The target is the epsilon subunit of the CO dehydrogenase/acetyl-CoA synthase complex from Methanospirillum, possibly a single domain of it.

Target sequence: MAGDDSWIRAEMGGTSHASVIGKPEVIVALLNRVKRPIFIIGHEIAATSPDCESLTGFISTVSRVRHIPVLGTSPAVKGLISHGISIEAIMGGMEIADRLRDPEWKGFDNLGQYDLVLFAAIPYSFCWTILSGLRNSAPHLNTINLNRKYQPHATWSFGNIAVDPWKKQLQAAAVLLENGEKHV

Starting minibinder sequence: GRRAIDEVIRLLRELARALENRDSDRELRRIARELRRILRDDENYDFFGEDAEHILYLASMIERGEHRDRDAYRDLIEGIKLEIETLEEERAQ

Folding the sequences together gives this model.
Amino acid sequence: MAGDDSWIRAEMGGTSHASVIGKPEVIVALLNRVKRPIFIIGHEIAATSPDCESLTGFISTVSRVRHIPVLGTSPAVKGLISHGISIEAIMGGMEIADRLRDPEWKGFDNLGQYDLVLFAAIPYSFCWTILSGLRNSAPHLNTINLNRKYQPHATWSFGNIAVDPWKKQLQAAAVLLENGEKHV
Amino acid sequence: GRRAIDEVIRLLRELARALENRDSDRELRRIARELRRILRDDENYDFFGEDAEHILYLASMIERGEHRDRDAYRDLIEGIKLEIETLEEERAQ
Repeated sequence: MAGDDSWIRAEMGGTSHASVIGKPEVIVALLNRVKRPIFIIGHEIAATSPDCESLTGFISTVSRVRHIPVLGTSPAVKGLISHGISIEAIMGGMEIADRLRDPEWKGFDNLGQYDLVLFAAIPYSFCWTILSGLRNSAPHLNTINLNRKYQPHATWSFGNIAVDPWKKQLQAAAVLLENGEKHV
Repeated sequence: GRRAIDEVIRLLRELARALENRDSDRELRRIARELRRILRDDENYDFFGEDAEHILYLASMIERGEHRDRDAYRDLIEGIKLEIETLEEERAQ
């Protein structure tokens, strides 16, 4: 048994603690504050689980109404296309993680580095490592973990939320973003 | 295949142990290169999917010396252990 300390996945990561998304207005407020958000979506988007449906609905609505580009990892492409989600770029998770760490990267549109990343459907262990690297190397960037399972290195994350309340929060946030875009 | 997943798990365990033991950068890079060689094969890369991306990212962080930073050191070890658990669960299926 390596080490004497018990390592529990989400709650035993590093010393940092993401702020927990407790209500849909948090996501809305974050998206209203930033200038250059981007979705980064992994292959789990192709699953047929309730998690996949909740994520695809949110991504599809919000990317359309707020004009947020969607990057898919190579294995995510089929799932994104099957849900009718427009893809701005296709890139492996390692490459996009490296580009996000570079404050001089000009983005896919040459208009500047992103200031918020919304992560979804990347396998937990890989997303954990990406977020850890970004926290350590990318002070210019805030991150949202949209998956149900807590990611301690994100700026904001759900806190191991059950499927039904998670689905309701994503649905409510999408509705608020769709209805409130002009007001603010 | 199945033989590659066993070898990758073995190398990841060796990498975590080498980090915990503060082994030389040469030894860490040797293990990272072995992982990269296995995953460079297209059939293995396709088999591992995004696990391959994660492992290659961990290897690149080691090769860049990121493990020398105190906070990154602990996070790298935890990331390796999480990937081992992921692969062990996939192998059991």

All structures and binding outcomes here are computer predictions, not measurements.

With p.Asp75Met, predicted affinity for the target falls sharply. Asp75, in binder helix 5, lies against target Trp128 and Ser132 and hydrogen-bonds to the serine. Methionine keeps only the tryptophan contact. The binder also shifts, and its Tyr57 loses target Ala97, Arg101 and Phe126, suggesting that a small polar residue at 75 helps seat the wider interface. The starting design remains the parent sequence.

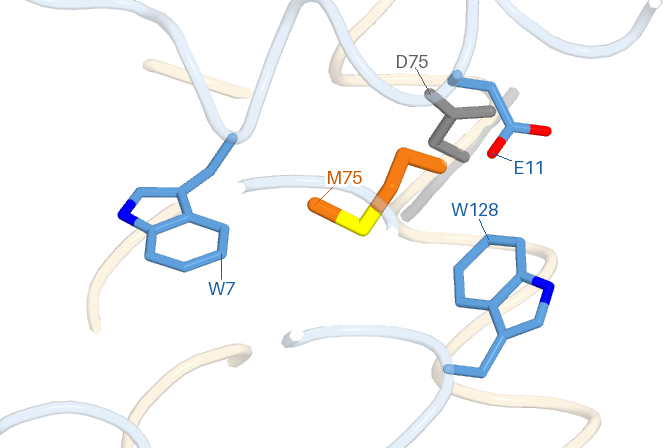
p.Asp75Met with target Trp7, Glu11 and Trp128, the old binder overlaid on the new pose (old side chain gray, new orange, target residues blue). The close-ups each come from a single predicted structure, whose polar contacts are dashed; the text follows the consensus of the predictions, so the two can differ.

Carrying p.Ala72Val, the binder is expected to bind about as before. Alanine and valine at this helix 5 position both merely graze target Asn136, so the added bulk finds no new partner. The edit is not kept.

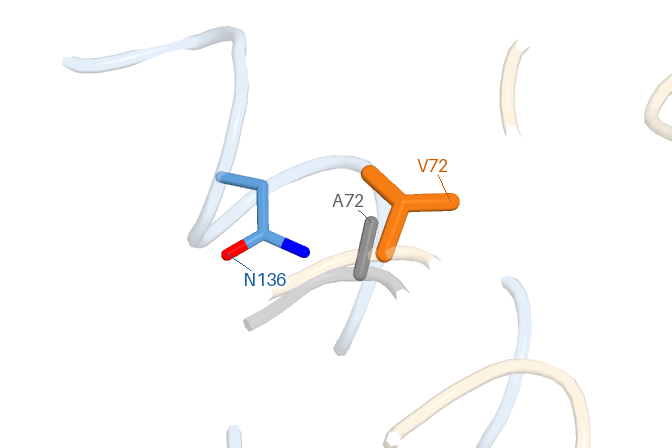
p.Ala72Val beside target Asn136.

The predicted effect of p.Glu53Ala on binding is negative. Glu53, in binder helix 4, rests against target Gly92 and Phe126 and hydrogen-bonds to the backbone of Gly93 and Met94. Alanine retains only Phe126. A carboxylate is a good acceptor for exposed backbone amides, and its removal probably explains the loss. The parent sequence stands.

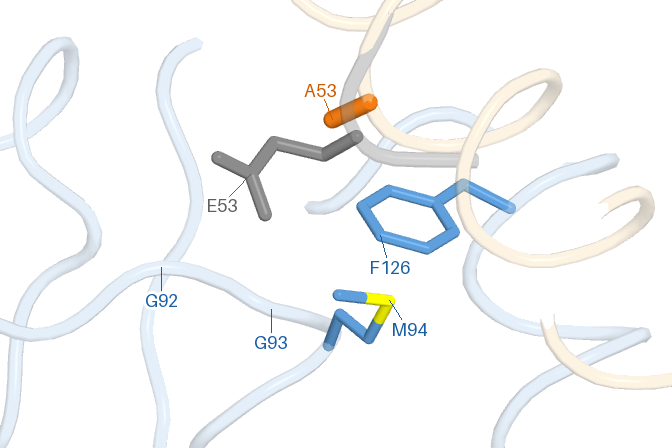
p.Glu53Ala with target Gly92, Gly93, Met94 and Phe126.

Computed against the parent sequence, p.Glu53Phe/p.Tyr57Ile is strongly negative for binding. The variant cannot be placed reliably on the target and is discarded. In the parent sequence, helix 4 residue Tyr57 covers target Met94, Ala97, Phe126, Thr129 and Ile130 and hydrogen-bonds to Arg101. Isoleucine lacks its reach and hydroxyl, while phenylalanine cannot reproduce the backbone hydrogen bonds of binder Glu53. Either edit could be responsible.

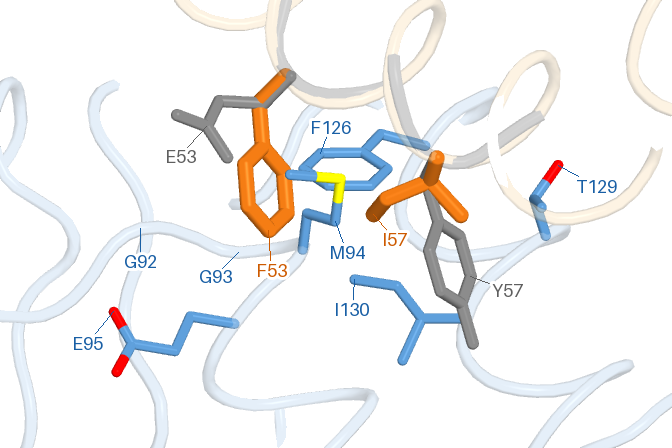
p.Glu53Phe/p.Tyr57Ile overlaid on the earlier pose, with target Gly92, Gly93, Met94, Glu95, Phe126, Thr129 and Ile130.

With p.Thr86Glu, affinity is predicted to increase. Thr86, in binder helix 5, only brushes target Ser125, whereas glutamate lies against that serine and hydrogen-bonds to both its side chain and its backbone. The longer acidic side chain appears to reach polar groups that threonine leaves unused. Elsewhere, binder Asp75 exchanges its contact with target Trp128 for a hydrogen bond to His153, and binder Glu53 leaves target Gly92. This variant becomes the parent sequence.

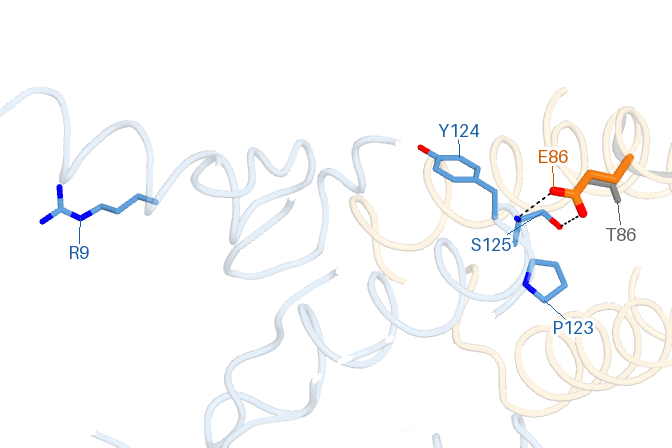
p.Thr86Glu with target Arg9, Pro123, Tyr124 and Ser125.

Given p.Glu50Asp/p.Ser60Met, the binder is predicted to bind more avidly. Both edits lie in helix 4. Asp50, like the glutamate it replaces, hydrogen-bonds to target Thr73 and the His43 backbone and nestles against Pro75 and Pro123; its own backbone now bonds to His43 as well. Met60 turns the faint contact of serine with target Met94 into packing against Met94 and Asp98. Binder Tyr45 and Glu53 also settle against target Pro75. A closer fit at 50 and added nonpolar surface at 60 are both plausible causes, and the pair is carried forward.

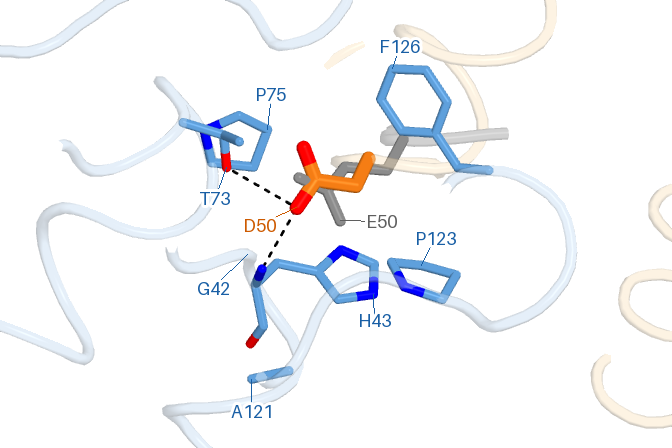
p.Glu50Asp with target Gly42, His43, Thr73, Pro75, Ala121, Pro123 and Phe126.

The modelled effect of p.Glu86Tyr on binding is negative. Tyrosine hydrogen-bonds to target Glu44 and leans on Pro123, but gives up the bonds that glutamate makes to Ser125. Binder Glu53 also loses its hold on the target Gly93 backbone. The new contacts seem a poor exchange, which supports the value of an acid beside that serine. Binder Glu86 is retained.

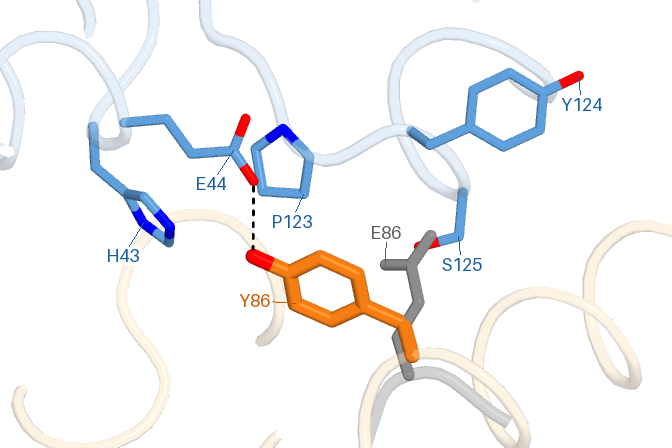
p.Glu86Tyr with target His43, Glu44, Pro123, Tyr124 and Ser125.

Relative to the parent sequence, p.Gly49Phe/p.Glu53Lys/p.Leu82Asp is computed to be strongly negative for binding. No dependable pose emerges, and the edits are dropped. Phenylalanine adds bulk where a loop glycine skims target His43 and Pro75. Lysine removes the acceptor for the target Gly93 and Met94 backbone. Aspartate puts a charge where Leu82, in helix 5, rests on target Tyr124, Ser125 and Trp128. Each is a plausible liability, but none is isolated.

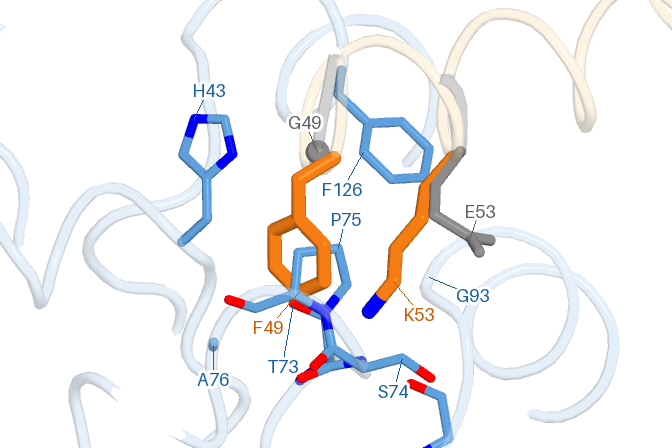
p.Gly49Phe/p.Glu53Lys overlaid on the earlier pose, with target His43, Thr73, Ser74, Pro75, Ala76, Met91, Gly93 and Phe126.

With p.Phe48Thr/p.Met61Tyr, affinity is expected to drop steeply. Thr48, in binder helix 3, sits more firmly on target His43 than phenylalanine does, while Tyr61, in helix 4, loses the marginal contact of methionine with target Thr129. Binder Tyr45 and Glu53 leave target Pro75, and binder Asp50 no longer packs against target Thr73. These modest changes hardly account for so large a loss; disturbed packing within the binder is one possibility. The parent sequence is unchanged.

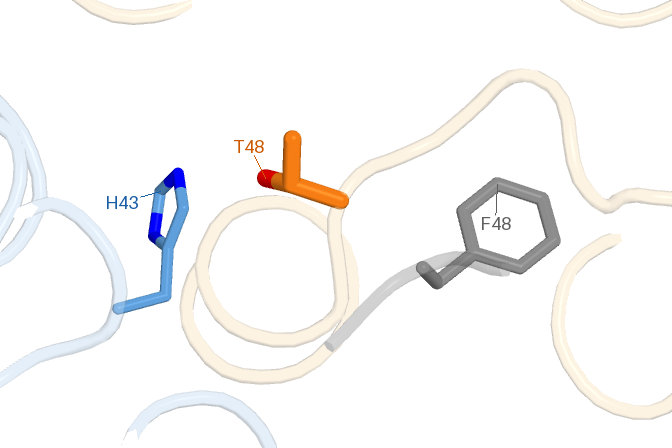
p.Phe48Thr beside target His43.

Bearing p.Tyr45Arg/p.Gly49Met/p.Asp50Glu, the binder is predicted to bind far less avidly. Arg45, in helix 3, abandons the tyrosine's contact with target Pro75. Met49 presses on target His43 and Pro75, and the restored Glu50 extends to target Gly42 and Phe126 but lacks the bond from its own backbone to His43. Farther away, binder Glu66 loses its salt bridge to target Arg101. Glu50 is accommodated in earlier parent sequences, so the other edits may contribute, perhaps through crowding at 49. None is kept.

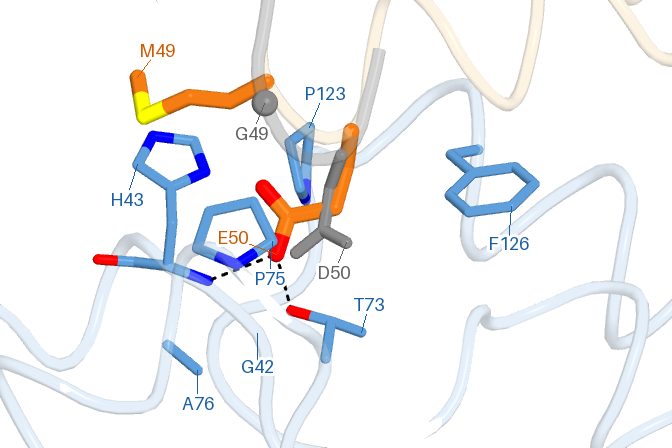
p.Gly49Met/p.Asp50Glu with target Gly42, His43, Thr73, Pro75, Ala76, Pro123 and Phe126.

The expected effect of p.Asp51Asn/p.Glu53Asp/p.Glu78Gln on binding is positive. In helix 4, Asn51 packs against target Pro123, which aspartate only skirts. The shorter Asp53 keeps the hydrogen bond to the target Gly93 backbone, though not to Met94, and fits against Gly93, Met94 and Phe126. In helix 5, Gln78 lies on target Trp128 as glutamate does. Binder Tyr57 gains target Asp98 and binder Asp75 regains target Trp128, while binder Tyr45 leaves target Pro75. Neutral amides may be easier to bury than acids, although the credit cannot be divided. All three edits enter the parent sequence.

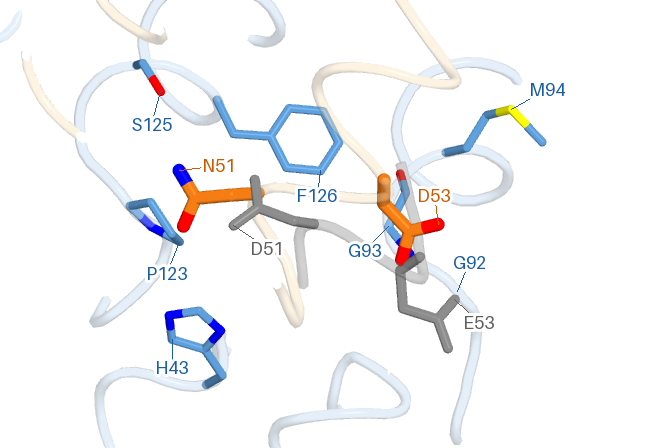
p.Asp51Asn/p.Glu53Asp with target His43, Gly92, Gly93, Met94, Pro123, Ser125 and Phe126.

Computed against this parent sequence, p.Arg22Gly/p.Arg70Pro/p.Asp71Gln is essentially flat for binding. Binder positions 22, in a loop, and 70, in helix 5, have no lasting target contact before or after. Gln71 just reaches target Arg135 as well as Asn136. Binder Asp75 switches its hydrogen bond from target Ser132 to Asn136, suggesting that either partner will serve. The edits are not adopted.

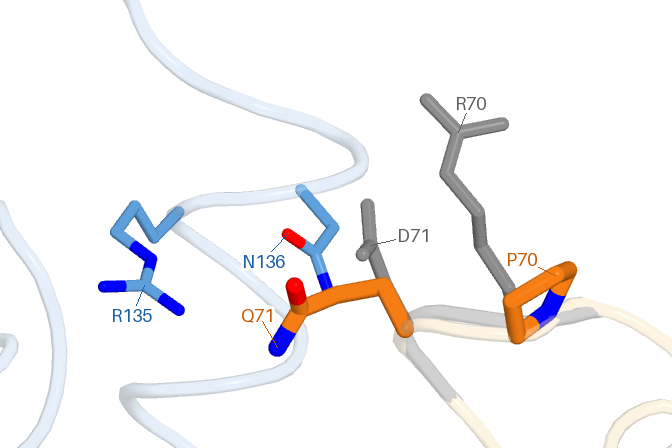
p.Arg70Pro/p.Asp71Gln with target Arg135 and Asn136, the old binder overlaid on the new pose.

With p.Asp69Asn/p.Arg70Pro/p.Tyr73Arg, modelled affinity stays about the same. These positions, in binder helix 5 and the loop before it, do not engage the target steadily with either set of side chains. Binder Arg64 moves away from the like charge of target Arg101, and binder Asp75 packs less against target Ser132, with no evident net effect. The parent sequence stands.

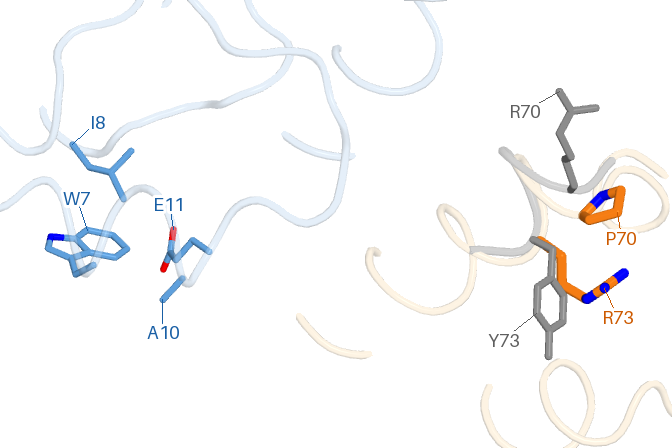
p.Arg70Pro/p.Tyr73Arg with target Trp7, Ile8, Ala10 and Glu11.

Given p.Glu66Lys/p.His67Tyr/p.Gly79Ser, the binder is expected to bind much less avidly. Charge reversal at binder loop position 66 removes the salt bridge to target Arg101, while position 67 stays out of contact. Gly79, in helix 5, lightly meets target Ser125, Trp128 and Thr129. Serine there hydrogen-bonds to Thr129, yet the pose moves and binder Asp53 loses target Gly93 and Met94. The broken salt bridge and the added bulk at 79 could each contribute, and the variant is set aside.

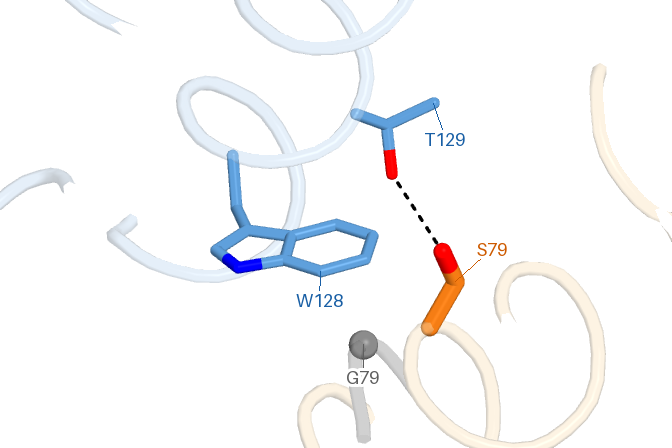
p.Gly79Ser with target Trp128 and Thr129.

The predicted effect of p.Phe48Tyr/p.Met61Tyr on binding is negative. Tyr48 grazes target His43 much as phenylalanine does, and Tyr61 again has no stable partner on the target. Binder Asp53 detaches from target Gly93 and Met94, which new hydrogen bonds from binder His54 and Asp75 apparently cannot offset. Both variants containing Tyr61 lose predicted affinity, but both also alter position 48, so the cause remains open. Neither edit is kept.

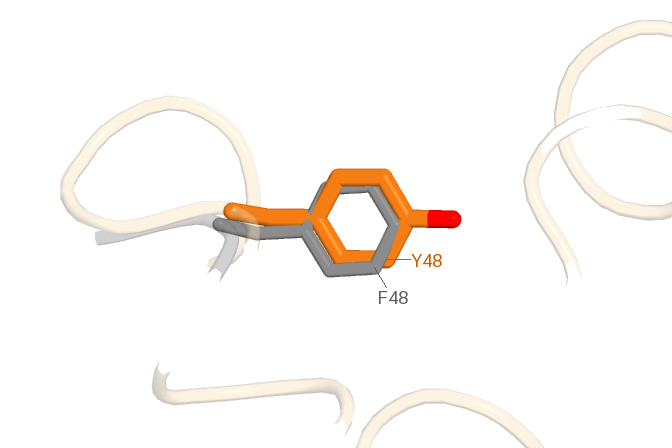
p.Phe48Tyr, with no target residue close enough to be drawn.

Compared with the parent sequence, p.Asn51Leu/p.Met60His/p.Leu82Asn is computed to be strongly negative for binding. Leu51 loses target Pro123. His60 keeps target Met94 and hydrogen-bonds to Asp98, while Asn82 leaves target Tyr124, Ser125 and Trp128 for Met12. The binder is displaced, and its Asp50 loses the bonds to target Thr73 and the His43 backbone. As with Asp82 earlier, a polar replacement for leucine is suspect but is not tested alone. The variant is discarded.

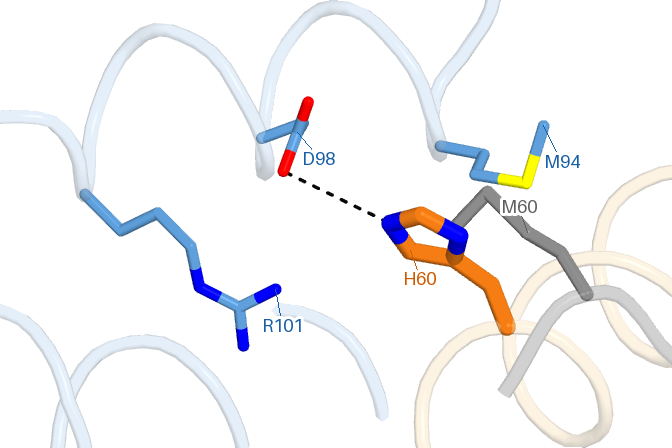
p.Met60His with target Met94, Asp98 and Arg101.

With p.Gly79Leu, affinity is predicted to decrease sharply. Leucine packs against target Ser125 and Trp128, but the pose shifts and binder Asp53 is pulled off target Gly93 and Met94. The same losses accompany Ser79, so a side chain here seems to act as a wedge, gaining local contact at the expense of helix 4. Binder Gly79 is retained.

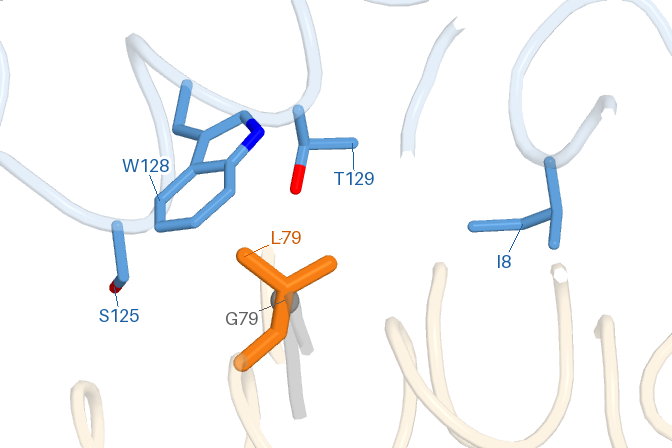
p.Gly79Leu with target Ile8, Ser125, Trp128 and Thr129.

The best design overall carries p.Glu50Asp/p.Asp51Asn/p.Glu53Asp/p.Ser60Met/p.Glu78Gln/p.Thr86Glu. It is predicted to bind far better than the starting design, and its interface is modelled with confidence.

Final sequence: GRRAIDEVIRLLRELARALENRDSDRELRRIARELRRILRDDENYDFFGDNADHILYLAMMIERGEHRDRDAYRDLIQGIKLEIEELEEERAQ

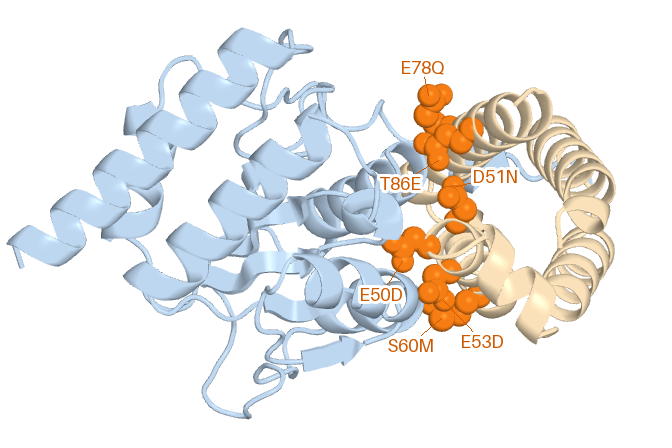
The whole final complex, with the target pale blue, the binder pale orange and side chains that differ from the start shown as orange spheres.

The predictions favor a binder that uses helices 4 and 5 to combine well-placed acids with aromatic and aliphatic packing. On helix 4, position 50 suits an acid that bonds to target His43 and Thr73, and position 53 an acid that meets the target backbone at Gly93. Aspartate serves at both, although neither shortening is tested alone. Binder Asn51 lies on target Pro123, and binder His54, which is never varied, bonds to target Ser125 and Thr129. Binder Tyr57 and Met60 cover the surface around target Met94, with the tyrosine also bonding to Arg101. Binder Arg64 and Glu66 supply opposite charges for target Asp98 and Arg101, respectively.

On helix 5, the predictions favor a small hydrogen-bonding residue such as aspartate at 75, glutamine at 78 and leucine at 82 against target Trp128, and glycine at 79. Glutamate at 86 joins binder Glu83 at target Ser125 and is the only edit shown to improve predicted binding by itself.

Single edits argue against alanine at binder position 53, methionine at 75, leucine at 79 and tyrosine at 86. Combined edits caution, less firmly, against bulk at 49, aromatic or basic residues at 53, loss of Tyr57 or Phe48, tyrosine at 61, lysine at 66 and polar residues at 82. The edits tried at 22 and from 69 to 73 make little difference. Above all, the predictions disfavor a new local contact that displaces the binder and breaks the hydrogen bonds at positions 50 and 53.